The target is a bacterial protein containing a cupin type-2 domain, and the binder is a nanobody (VHH).

Target sequence: MIINPEEVPIQNSTNYPDEFKSIVAGRFRQRLGNFAGLTNFGVNLVKLTPGSASALRHWHSSQDEFIYIVEGELTLITDAGEEILTPGMAAGFPKNEANGHHLVNRSTQDAVYLEVGDRSNNDTAYYPDEDLIAKPSDDGKSTIFTRKDGTSYD

Starting nanobody: QVQLQESGGGLVQAGGSLRLSCTTSGLTSELLNVSWFRQAPGEEREFVGAIIWVTGNTDYADSVKGRFTISRDNAKNTFYLQMNSLKTEDTAVYYCAAVVLSRGPPFRVSAYWGQGTQVTVSS

The two are predicted to dock like this:
């Protein structure tokens, strides 16, 4: 199926607990993979406005992640520090590698990247900088956020 | 050390205007943006608008575009939300938030929130 991005809905929402929502407020996501009916992995085209982050810094127990920079400049922050990524550069984050990562737009222009992540029923997302863990719901159809001691944010 | 305090909430009739203030202190890290969110009873907190620090550019949720305006006064360390043509649907607790990047290493993105101010729009 050919995808025309102009036909794909833009989402600015997040399922993060309220106290973390502002970090991703300038993230605009088009779920290209879902639009095409792909189920084994997500493929999203993401715009980050200046001052915005792609996510809370995180890593996954069971999901591989991949990003490719399409337009603008983004700062990749990992446990090793920061790197500026420009169009044509890419990064991959293997599952079960405890290296928290995310992208931050520190420039003055919008940036665009492609993100690909696999979908696993048993994935846990870990957040090195926050009292937060994300696990799948019992039916695997949603994400449940808790504190690291297991208490709910709700 | 970073603290945000909202003020200016209250009761206003539909069609009216209100200006909220967000006074900041302790901003010693790189400020990325200041944003406004709102939360109606029983609902999730939703984005209203943001001002990007480095450019001064603003962005708004579709539900408030053309009615709400964000501005800043650097001399007073204060950010404003001017709300015009208010509707009963705008009734909520309004929060300001600051997203900052600490100069590294380690580099860390953090969010700080005010406690909120109530806005009630009556018909």
């Amino acid at each position: 199926m050919i995808i025309n991005p102009e036909e794909v809905p833009i989402q600015n929402s997040t399922n993060y607990p309220d106290e973390f929502k502002s970090i991703v407020a300038g993230r605009f996501r088009q779920r290209l993979g879902n639009f095409a009916g792909l189920t084994n992995f997500g493929v999203n085209l993401v715009k980050l406005t200046p001052g915005s982050a792609s996510a809370l810094r995180h890593w996954h127990s069971s999901q591989d992640e991949f990003i490719y920079i399409v337009e603008g400049e983004l700062t990749l922050i990992t446990d090793a520090g920061e790197e500026i990524l420009t169009p044509g550069m890419a990064a991959g984050f293997p599952k079960n590698e405890a290296n928290g990562h995310h992208l931050v737009n520190r420039s003055t222009q919008d940036a665009v990247y492609l993100e690909v992540g696999d979908r696993s029923n048993n994935d846990t997302a870990y957040y090195p900088d926050e009292d937060l863990i994300a696990k799948p719901s019992d039916d695997g159809k949603s994400t449940i956020f808790t504190r690291k001691d297991g208490t709910s944010y709700d | 050390q970073v603290q945000l305090q909202e003020s200016g909430g209250g009761l206003v009739q539909a069609g009216g205007s209100l200006r909220l203030s967000c006074t900041t202190s302790g901003l010693t890290s790189e400020l990325l943006n200041v944003s406004w969110f709102r939360q109606a009873p029983g609902e999730e907190r939703e984005f209203v608008g943001a001002i990007i620090w480095v450019t001064g550019n603003t962005d708004y949720a579709d539900s408030v575009k053309g009615r709400f305006t964000i501005s800043r006064d650097n001399a007073k360390n204060t950010f404003y939300l001017q709300m015009n043509s208010l509707k009963t649907e705008d009734t909520a607790v309004y929060y300001c938030a600051a997203v900052v990047l600490s100069r590294g290493p380690p580099f860390r993105v953090s969010a700080y929130w005010g406690q909120g101010t109530q806005v009630t729009v009556s018909s």

The site spans a helical stretch from target Asp18 to Ile23, loops bearing Pro50, Gly51, Arg106 and Asp129, and strands bearing Ile77, Glu82, His102 and Val104. Numbering runs sequentially along each chain, not by an antibody scheme. All structures here are modelled, and their effects on binding are computed rather than measured. Each mutant is compared with the parent sequence, the best design up to that point.

Is L101Y, in CDR3, a help, a hindrance, or neither?

Prediction: A great help. Binder Leu101 rests against target Arg106. Tyrosine keeps that contact, reaches target Ile77 and hydrogen-bonds to target Glu82. A ring tipped with a hydroxyl seems well suited to this mix of nonpolar and charged neighbors. Although binder Val99 loses touch with target Ile23, this mutant becomes the parent sequence.

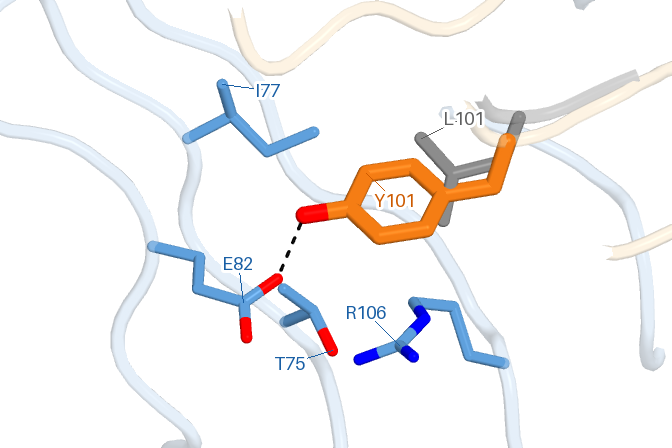
L101Y beside target Ile77, Glu82 and Arg106, with the old side chain gray, the new one orange and target residues blue. Dashes in these pictures mark polar contacts in a single prediction; a bond that most other predictions lack is treated as absent in the text.

What does L32S, in CDR1, do to binding?

Prediction: It severely impairs binding. Binder Leu32 lies against target Gly51, whose lack of a side chain allows a close approach. Small, polar serine may give up that nonpolar fit, but the mutant cannot be placed reliably on the target, so the cause is uncertain. Leu32 stays.

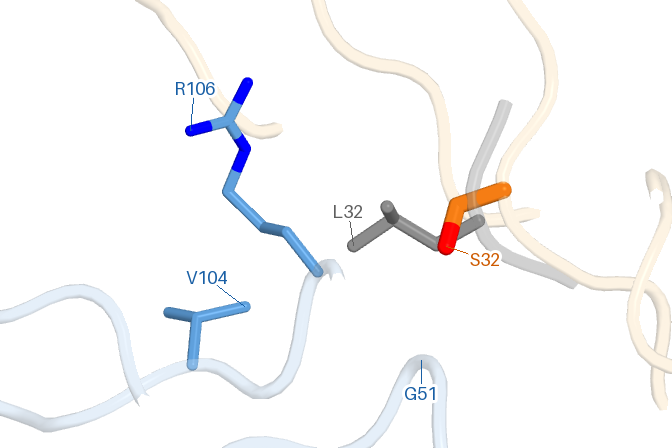
L32S, overlaid on the parent's pose, near target Gly51, Val104 and Arg106.

Do E30Y and Y101D together make a better binder, a worse one, or an equivalent?

Prediction: A much worse binder. In CDR1, Glu30 forms a salt bridge with target Arg106, whereas Tyr30 finds no lasting partner. Asp101 makes its own salt bridge to Arg106 but gives up target Ile77 and Glu82. Neither that bridge nor new contacts from binder Val99, Arg103 and Phe107 appear to compensate. The blame cannot be divided, and both substitutions are dropped.

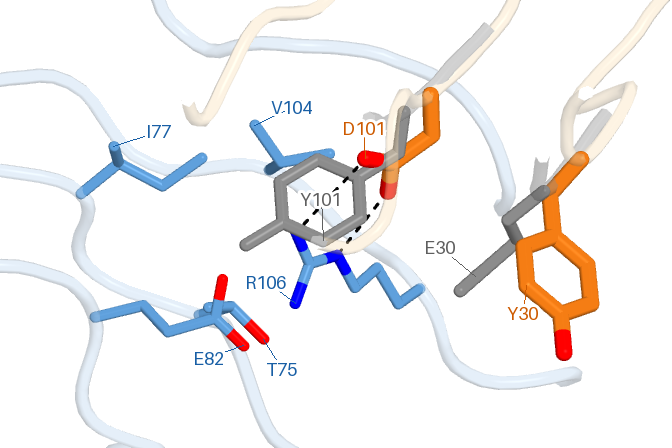
E30Y and Y101D with target Ile77, Glu82, Val104 and Arg106.

How does A97G, at the base of CDR3, affect affinity?

Prediction: Affinity decreases. Binder Ala97 only grazes target Ser22, and glycine loses even that, though binder Val99 regains target Ile23. Removing the methyl group may leave a gap or loosen the loop's base. The parent sequence is kept.

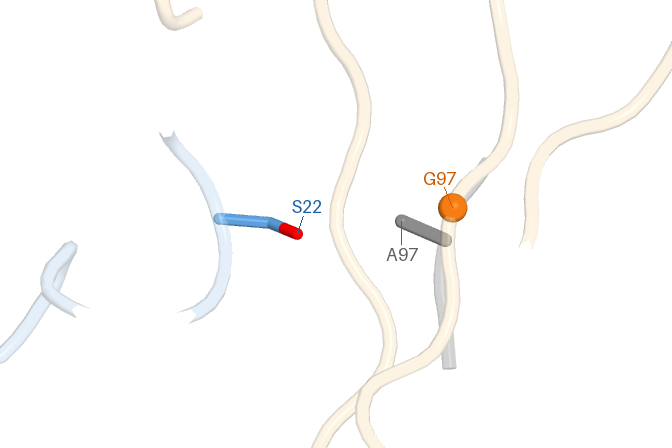
A97G next to target Ser22.

What is your verdict on L32Y with Y101Q: help, hindrance, or neither?

Prediction: A serious hindrance. The pair replaces the leucine lying on target Gly51 and the tyrosine spanning target Ile77, Glu82 and Arg106. No dependable binding arrangement emerges, so contacts cannot show which change matters more. Neither is kept.

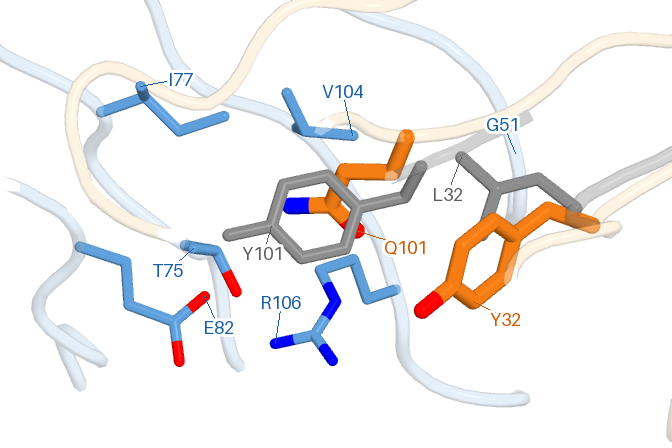
L32Y and Y101Q, overlaid on the parent's pose, with target Gly51, Ile77, Glu82 and Arg106.

What do F107Y and R108K, both in CDR3, do to binding?

Prediction: They enhance binding. Tyr107 sits against target Gly81 and Glu82, just as phenylalanine does. Lys108 stays beside target Asp129, though without the salt bridge arginine makes in the parent, and binder Val99 again touches target Ile23. These small shifts do not clearly explain the gain, and neither substitution can be credited alone. Both enter the parent sequence.

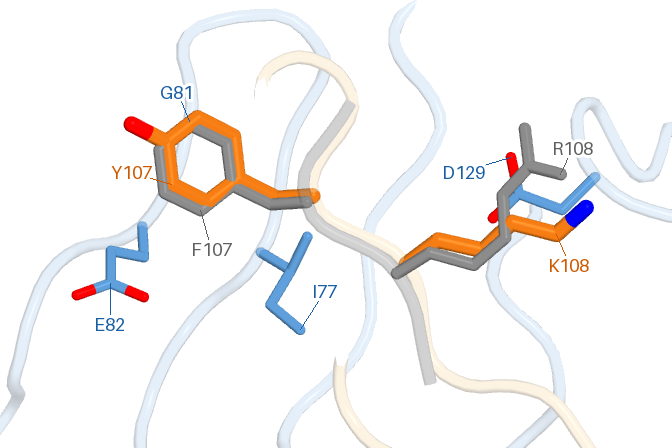
F107Y and R108K with target Ile77, Gly81, Glu82 and Asp129.

Is the CDR3 mutant A111N a better, worse, or equivalent binder?

Prediction: A far worse binder. Binder Ala111 nestles against target Ile23. Asparagine keeps that contact and adds hydrogen bonds to target Ser22 and the backbone of Glu19, so the contacts alone do not account for the loss. Burying a larger, polar group may cost more than those bonds repay. Ala111 stays.

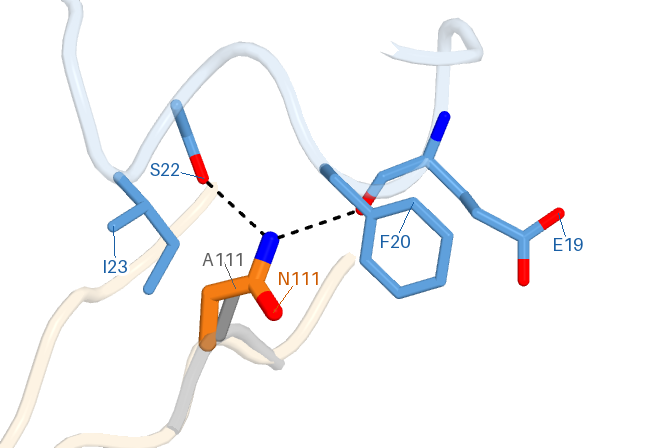
A111N beside target Glu19, Ser22 and Ile23.

What effect does V109M, in CDR3, have on affinity?

Prediction: Affinity decreases sharply. Binder Val109 fits among target Ile23, His102 and Val104. Methionine touches all of these and reaches target Ala53 too. Extra reach need not mean a better fit: the long, flexible chain may crowd a space that suits compact valine. The substitution is discarded.

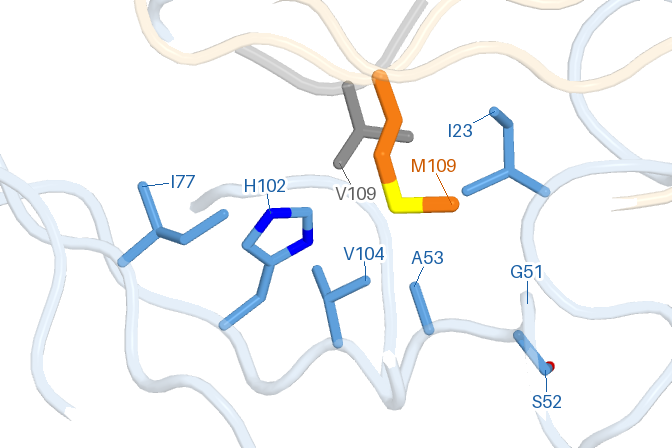
V109M among target Ile23, Ala53, His102 and Val104.

Would you call S35F with Y101R a help, a hindrance, or neither?

Prediction: A major hindrance. In CDR1, Ser35 just brushes target Ser22, and phenylalanine may be too bulky there. Arg101 removes the tyrosine ring and could bring positive charge near target Arg106. Both explanations are tentative, since the modelled complex is unreliable. The parent sequence stands.

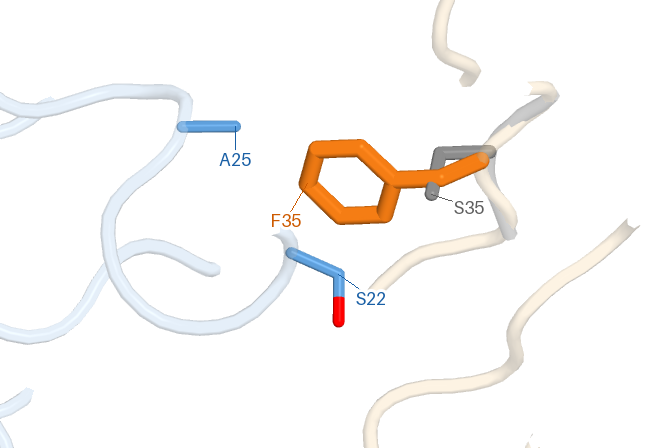
S35F, overlaid on the parent's pose, near target Ser22 and Ala25.

What does Y101V do to binding?

Prediction: It greatly impairs binding. Valine holds no consistent contact with the target, presumably being too short to reach Ile77, Glu82 or Arg106. Binder Arg103 also loses its salt bridge with target Glu82, and binder Val109 leaves target Val104. New contacts from binder Tyr107 and Lys108 do not make up the difference, and Tyr101 stays.

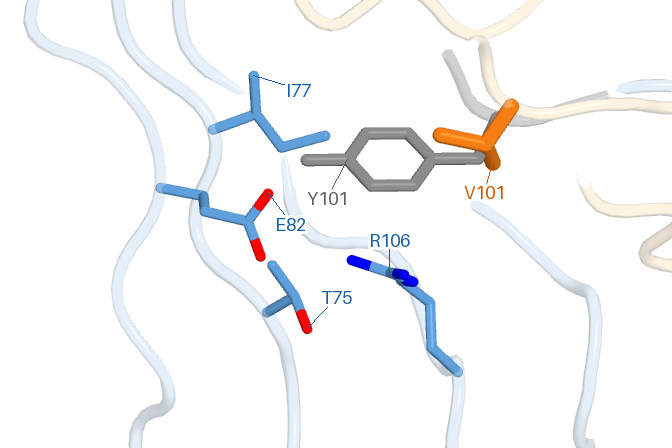
Y101V with target Ile77, Glu82 and Arg106.

Does Y101L, which restores the starting residue, give a better, worse, or equivalent binder?

Prediction: A much worse binder. Leucine keeps target Arg106 but loses Ile77 and the hydrogen bond to Glu82. The salt bridge from binder Arg103 to Glu82 disappears again. Tyrosine's advantage therefore holds with Tyr107 and Lys108 in place, suggesting that nonpolar bulk alone is not enough. Tyrosine is retained.

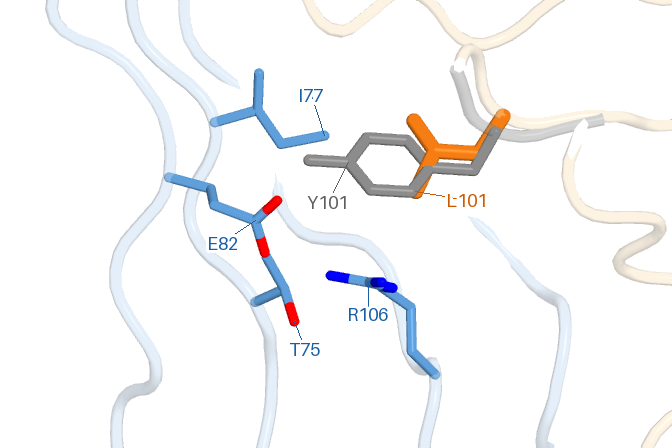
Y101L with target Ile77, Glu82 and Arg106.

How do K108R and V109L together affect affinity?

Prediction: Affinity decreases steeply. Arg108 still lies against target Asp129, and Leu109 still meets target Ile23, His102 and Val104, so the contacts offer no explanation. Crowding by leucine would agree with the methionine result, but this mutant does not separate the two substitutions. Neither is adopted.

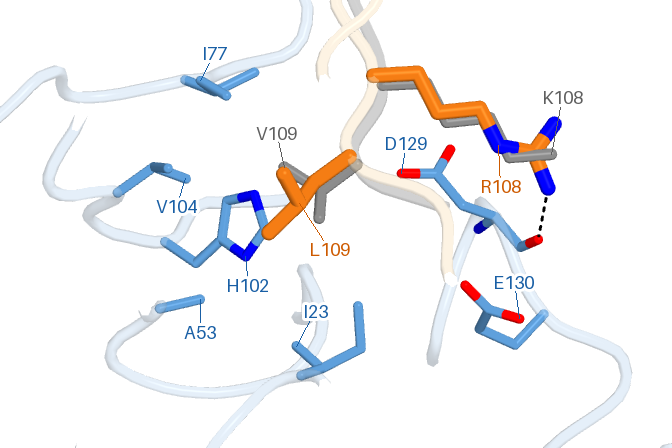
K108R and V109L with target Ile23, His102, Val104 and Asp129.

How would you judge I52P with A97S: help, hindrance, or neither?

Prediction: A help. In CDR2, Pro52 takes over isoleucine's contact with target Pro50, which binder Thr55 now touches too. Ser97 turns alanine's glancing contact with target Ser22 into a hydrogen bond, while binder Val109 slips off target Val104. A stiffer loop, the added bond, or both could underlie the gain. The pair joins the parent sequence.

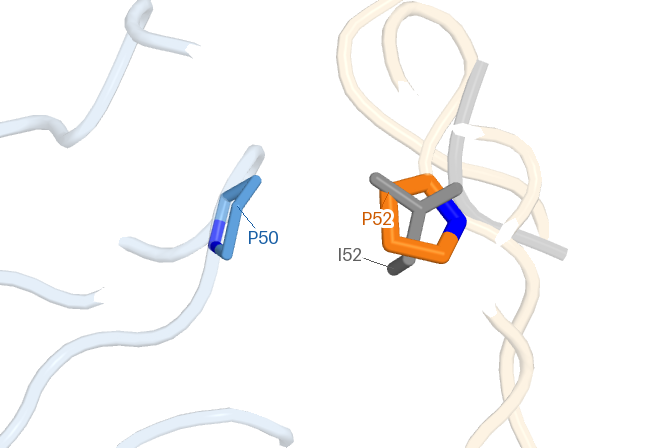
I52P against target Pro50.

What does S110R, in CDR3, do to binding?

Prediction: It leaves binding essentially unchanged. Binder Ser110 skims target Ile23, and arginine merely skims Ile23 and Asp129. No salt bridge forms, so the added charge probably stays mostly in solvent. The parent sequence keeps serine.

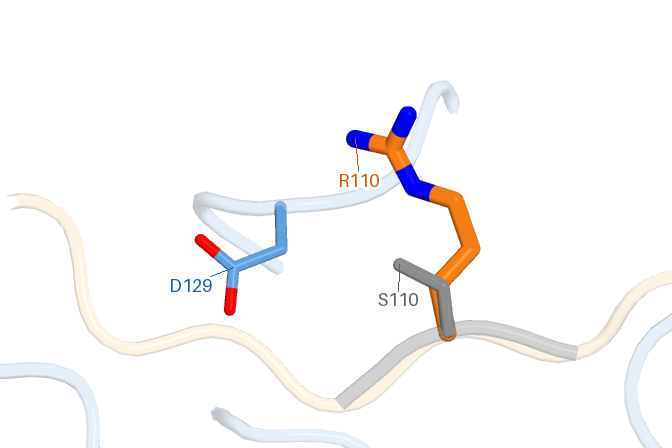
S110R near target Asp129.

Is the mutant carrying N33Y and V109A better, worse, or equivalent?

Prediction: A far worse binder. In CDR1, Asn33 hydrogen-bonds to the backbone of target Gly51; tyrosine trades that bond for contact with target Ala25, Gly51 and Ser52. Ala109 loses target His102 and only grazes Ile23 and Glu130. Some contacts appear elsewhere, but the links from binder Glu30 to target Arg106, and from binder Tyr101 and Arg103 to target Glu82, break. The whole binder may have shifted, through either substitution, and both are dropped.

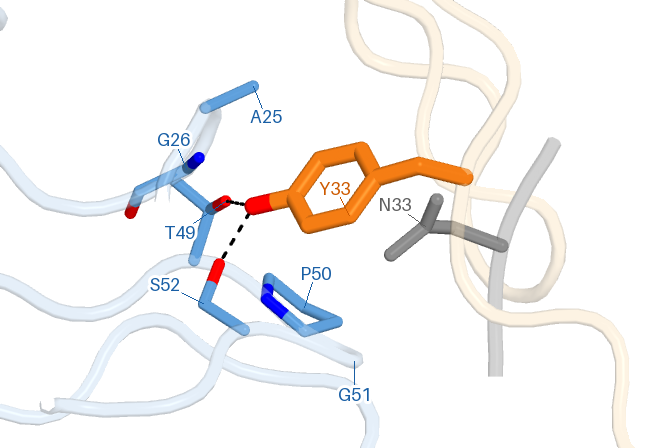
N33Y with target Ala25, Gly51 and Ser52.

What is the effect of S97M on affinity?

Prediction: Affinity decreases markedly. Methionine gives up serine's hydrogen bond to target Ser22 and makes only faint contact with Ser22 and Glu19. Binder Phe37 and Glu44 lose target Lys21, and binder Val99 loses Ser22, as though the longer side chain pushes the helix away. Ser97 stays.

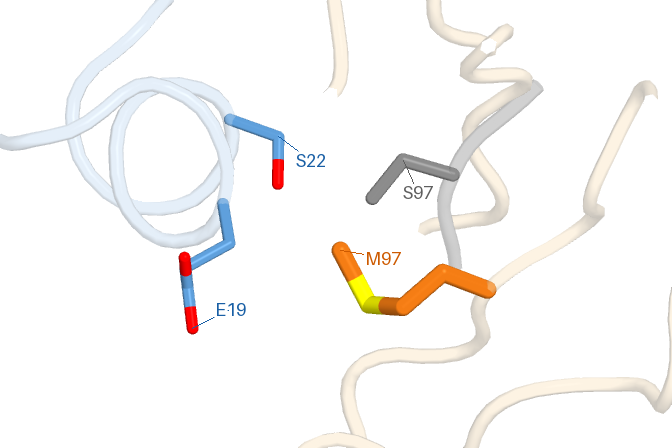
S97M beside target Glu19 and Ser22.

Are D59E and Y101W together a help, a hindrance, or neither?

Prediction: A hindrance. In CDR2, Glu59 settles against target Thr49, which aspartate hardly reaches. Trp101 preserves contact with target Ile77 and Arg106 but lacks the hydrogen bond to Glu82. That missing bond is a plausible cause, although D59E may contribute. The parent sequence is unchanged.

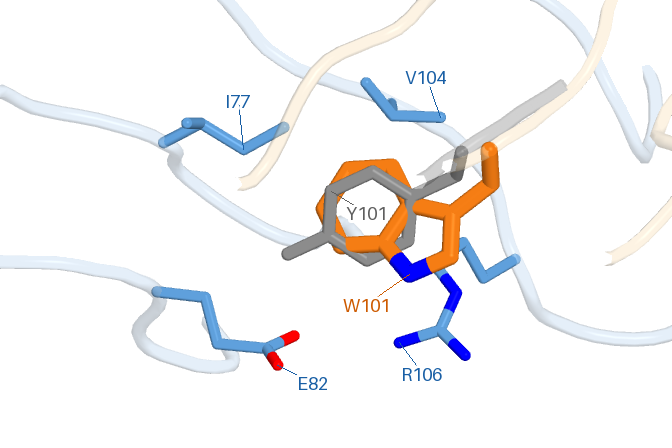
Y101W with target Ile77, Glu82, Val104 and Arg106.

The best design overall carries I52P, A97S, L101Y, F107Y and R108K. It is predicted to bind far better than the starting nanobody, and its interface is modelled with confidence.

Final sequence: QVQLQESGGGLVQAGGSLRLSCTTSGLTSELLNVSWFRQAPGEEREFVGAIPWVTGNTDYADSVKGRFTISRDNAKNTFYLQMNSLKTEDTAVYYCSAVVYSRGPPYKVSAYWGQGTQVTVSS

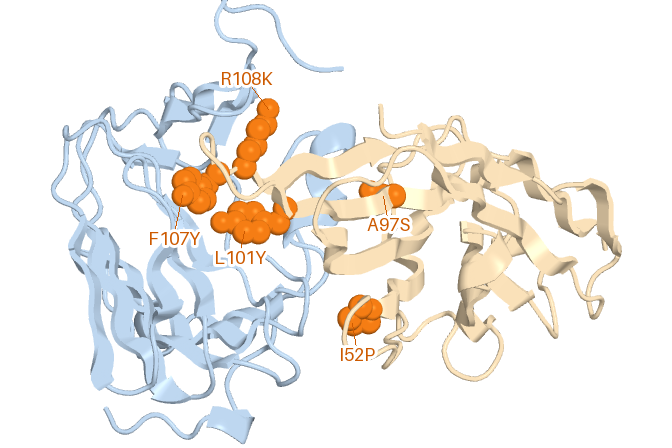
The final complex, with the target pale blue, the binder pale orange and side chains that differ from the start as orange spheres.

What does this target want from a binder? The predictions most clearly favor tyrosine at binder position 101, with a ring to meet target Ile77 and Arg106 and a hydroxyl for Glu82. Around it, the favored design pairs binder Glu30 with target Arg106 and binder Arg103 with target Glu82. It also sets binder Leu32 and Asn33 against target Gly51, offering a nonpolar surface and a hydrogen bond.

Along the target helix, the predictions favor compact side chains on the binder: serine at 97 facing Ser22, alanine at 111 against Ile23, and valine at 109 by nearby His102. Framework residues Phe37, Gln39, Glu44, Arg45 and Trp113 also hold this helix, though no mutant tests them. Binder Pro52 with Ser97, and Tyr107 with Lys108, are supported only as pairs, while position 110 tolerates arginine.

The predictions argue against shorter aliphatic residues at 101, serine at 32, glycine at 97, methionine at 97 or 109, and asparagine at 111. At this site, a side chain that fits appears to matter more than one that adds contacts.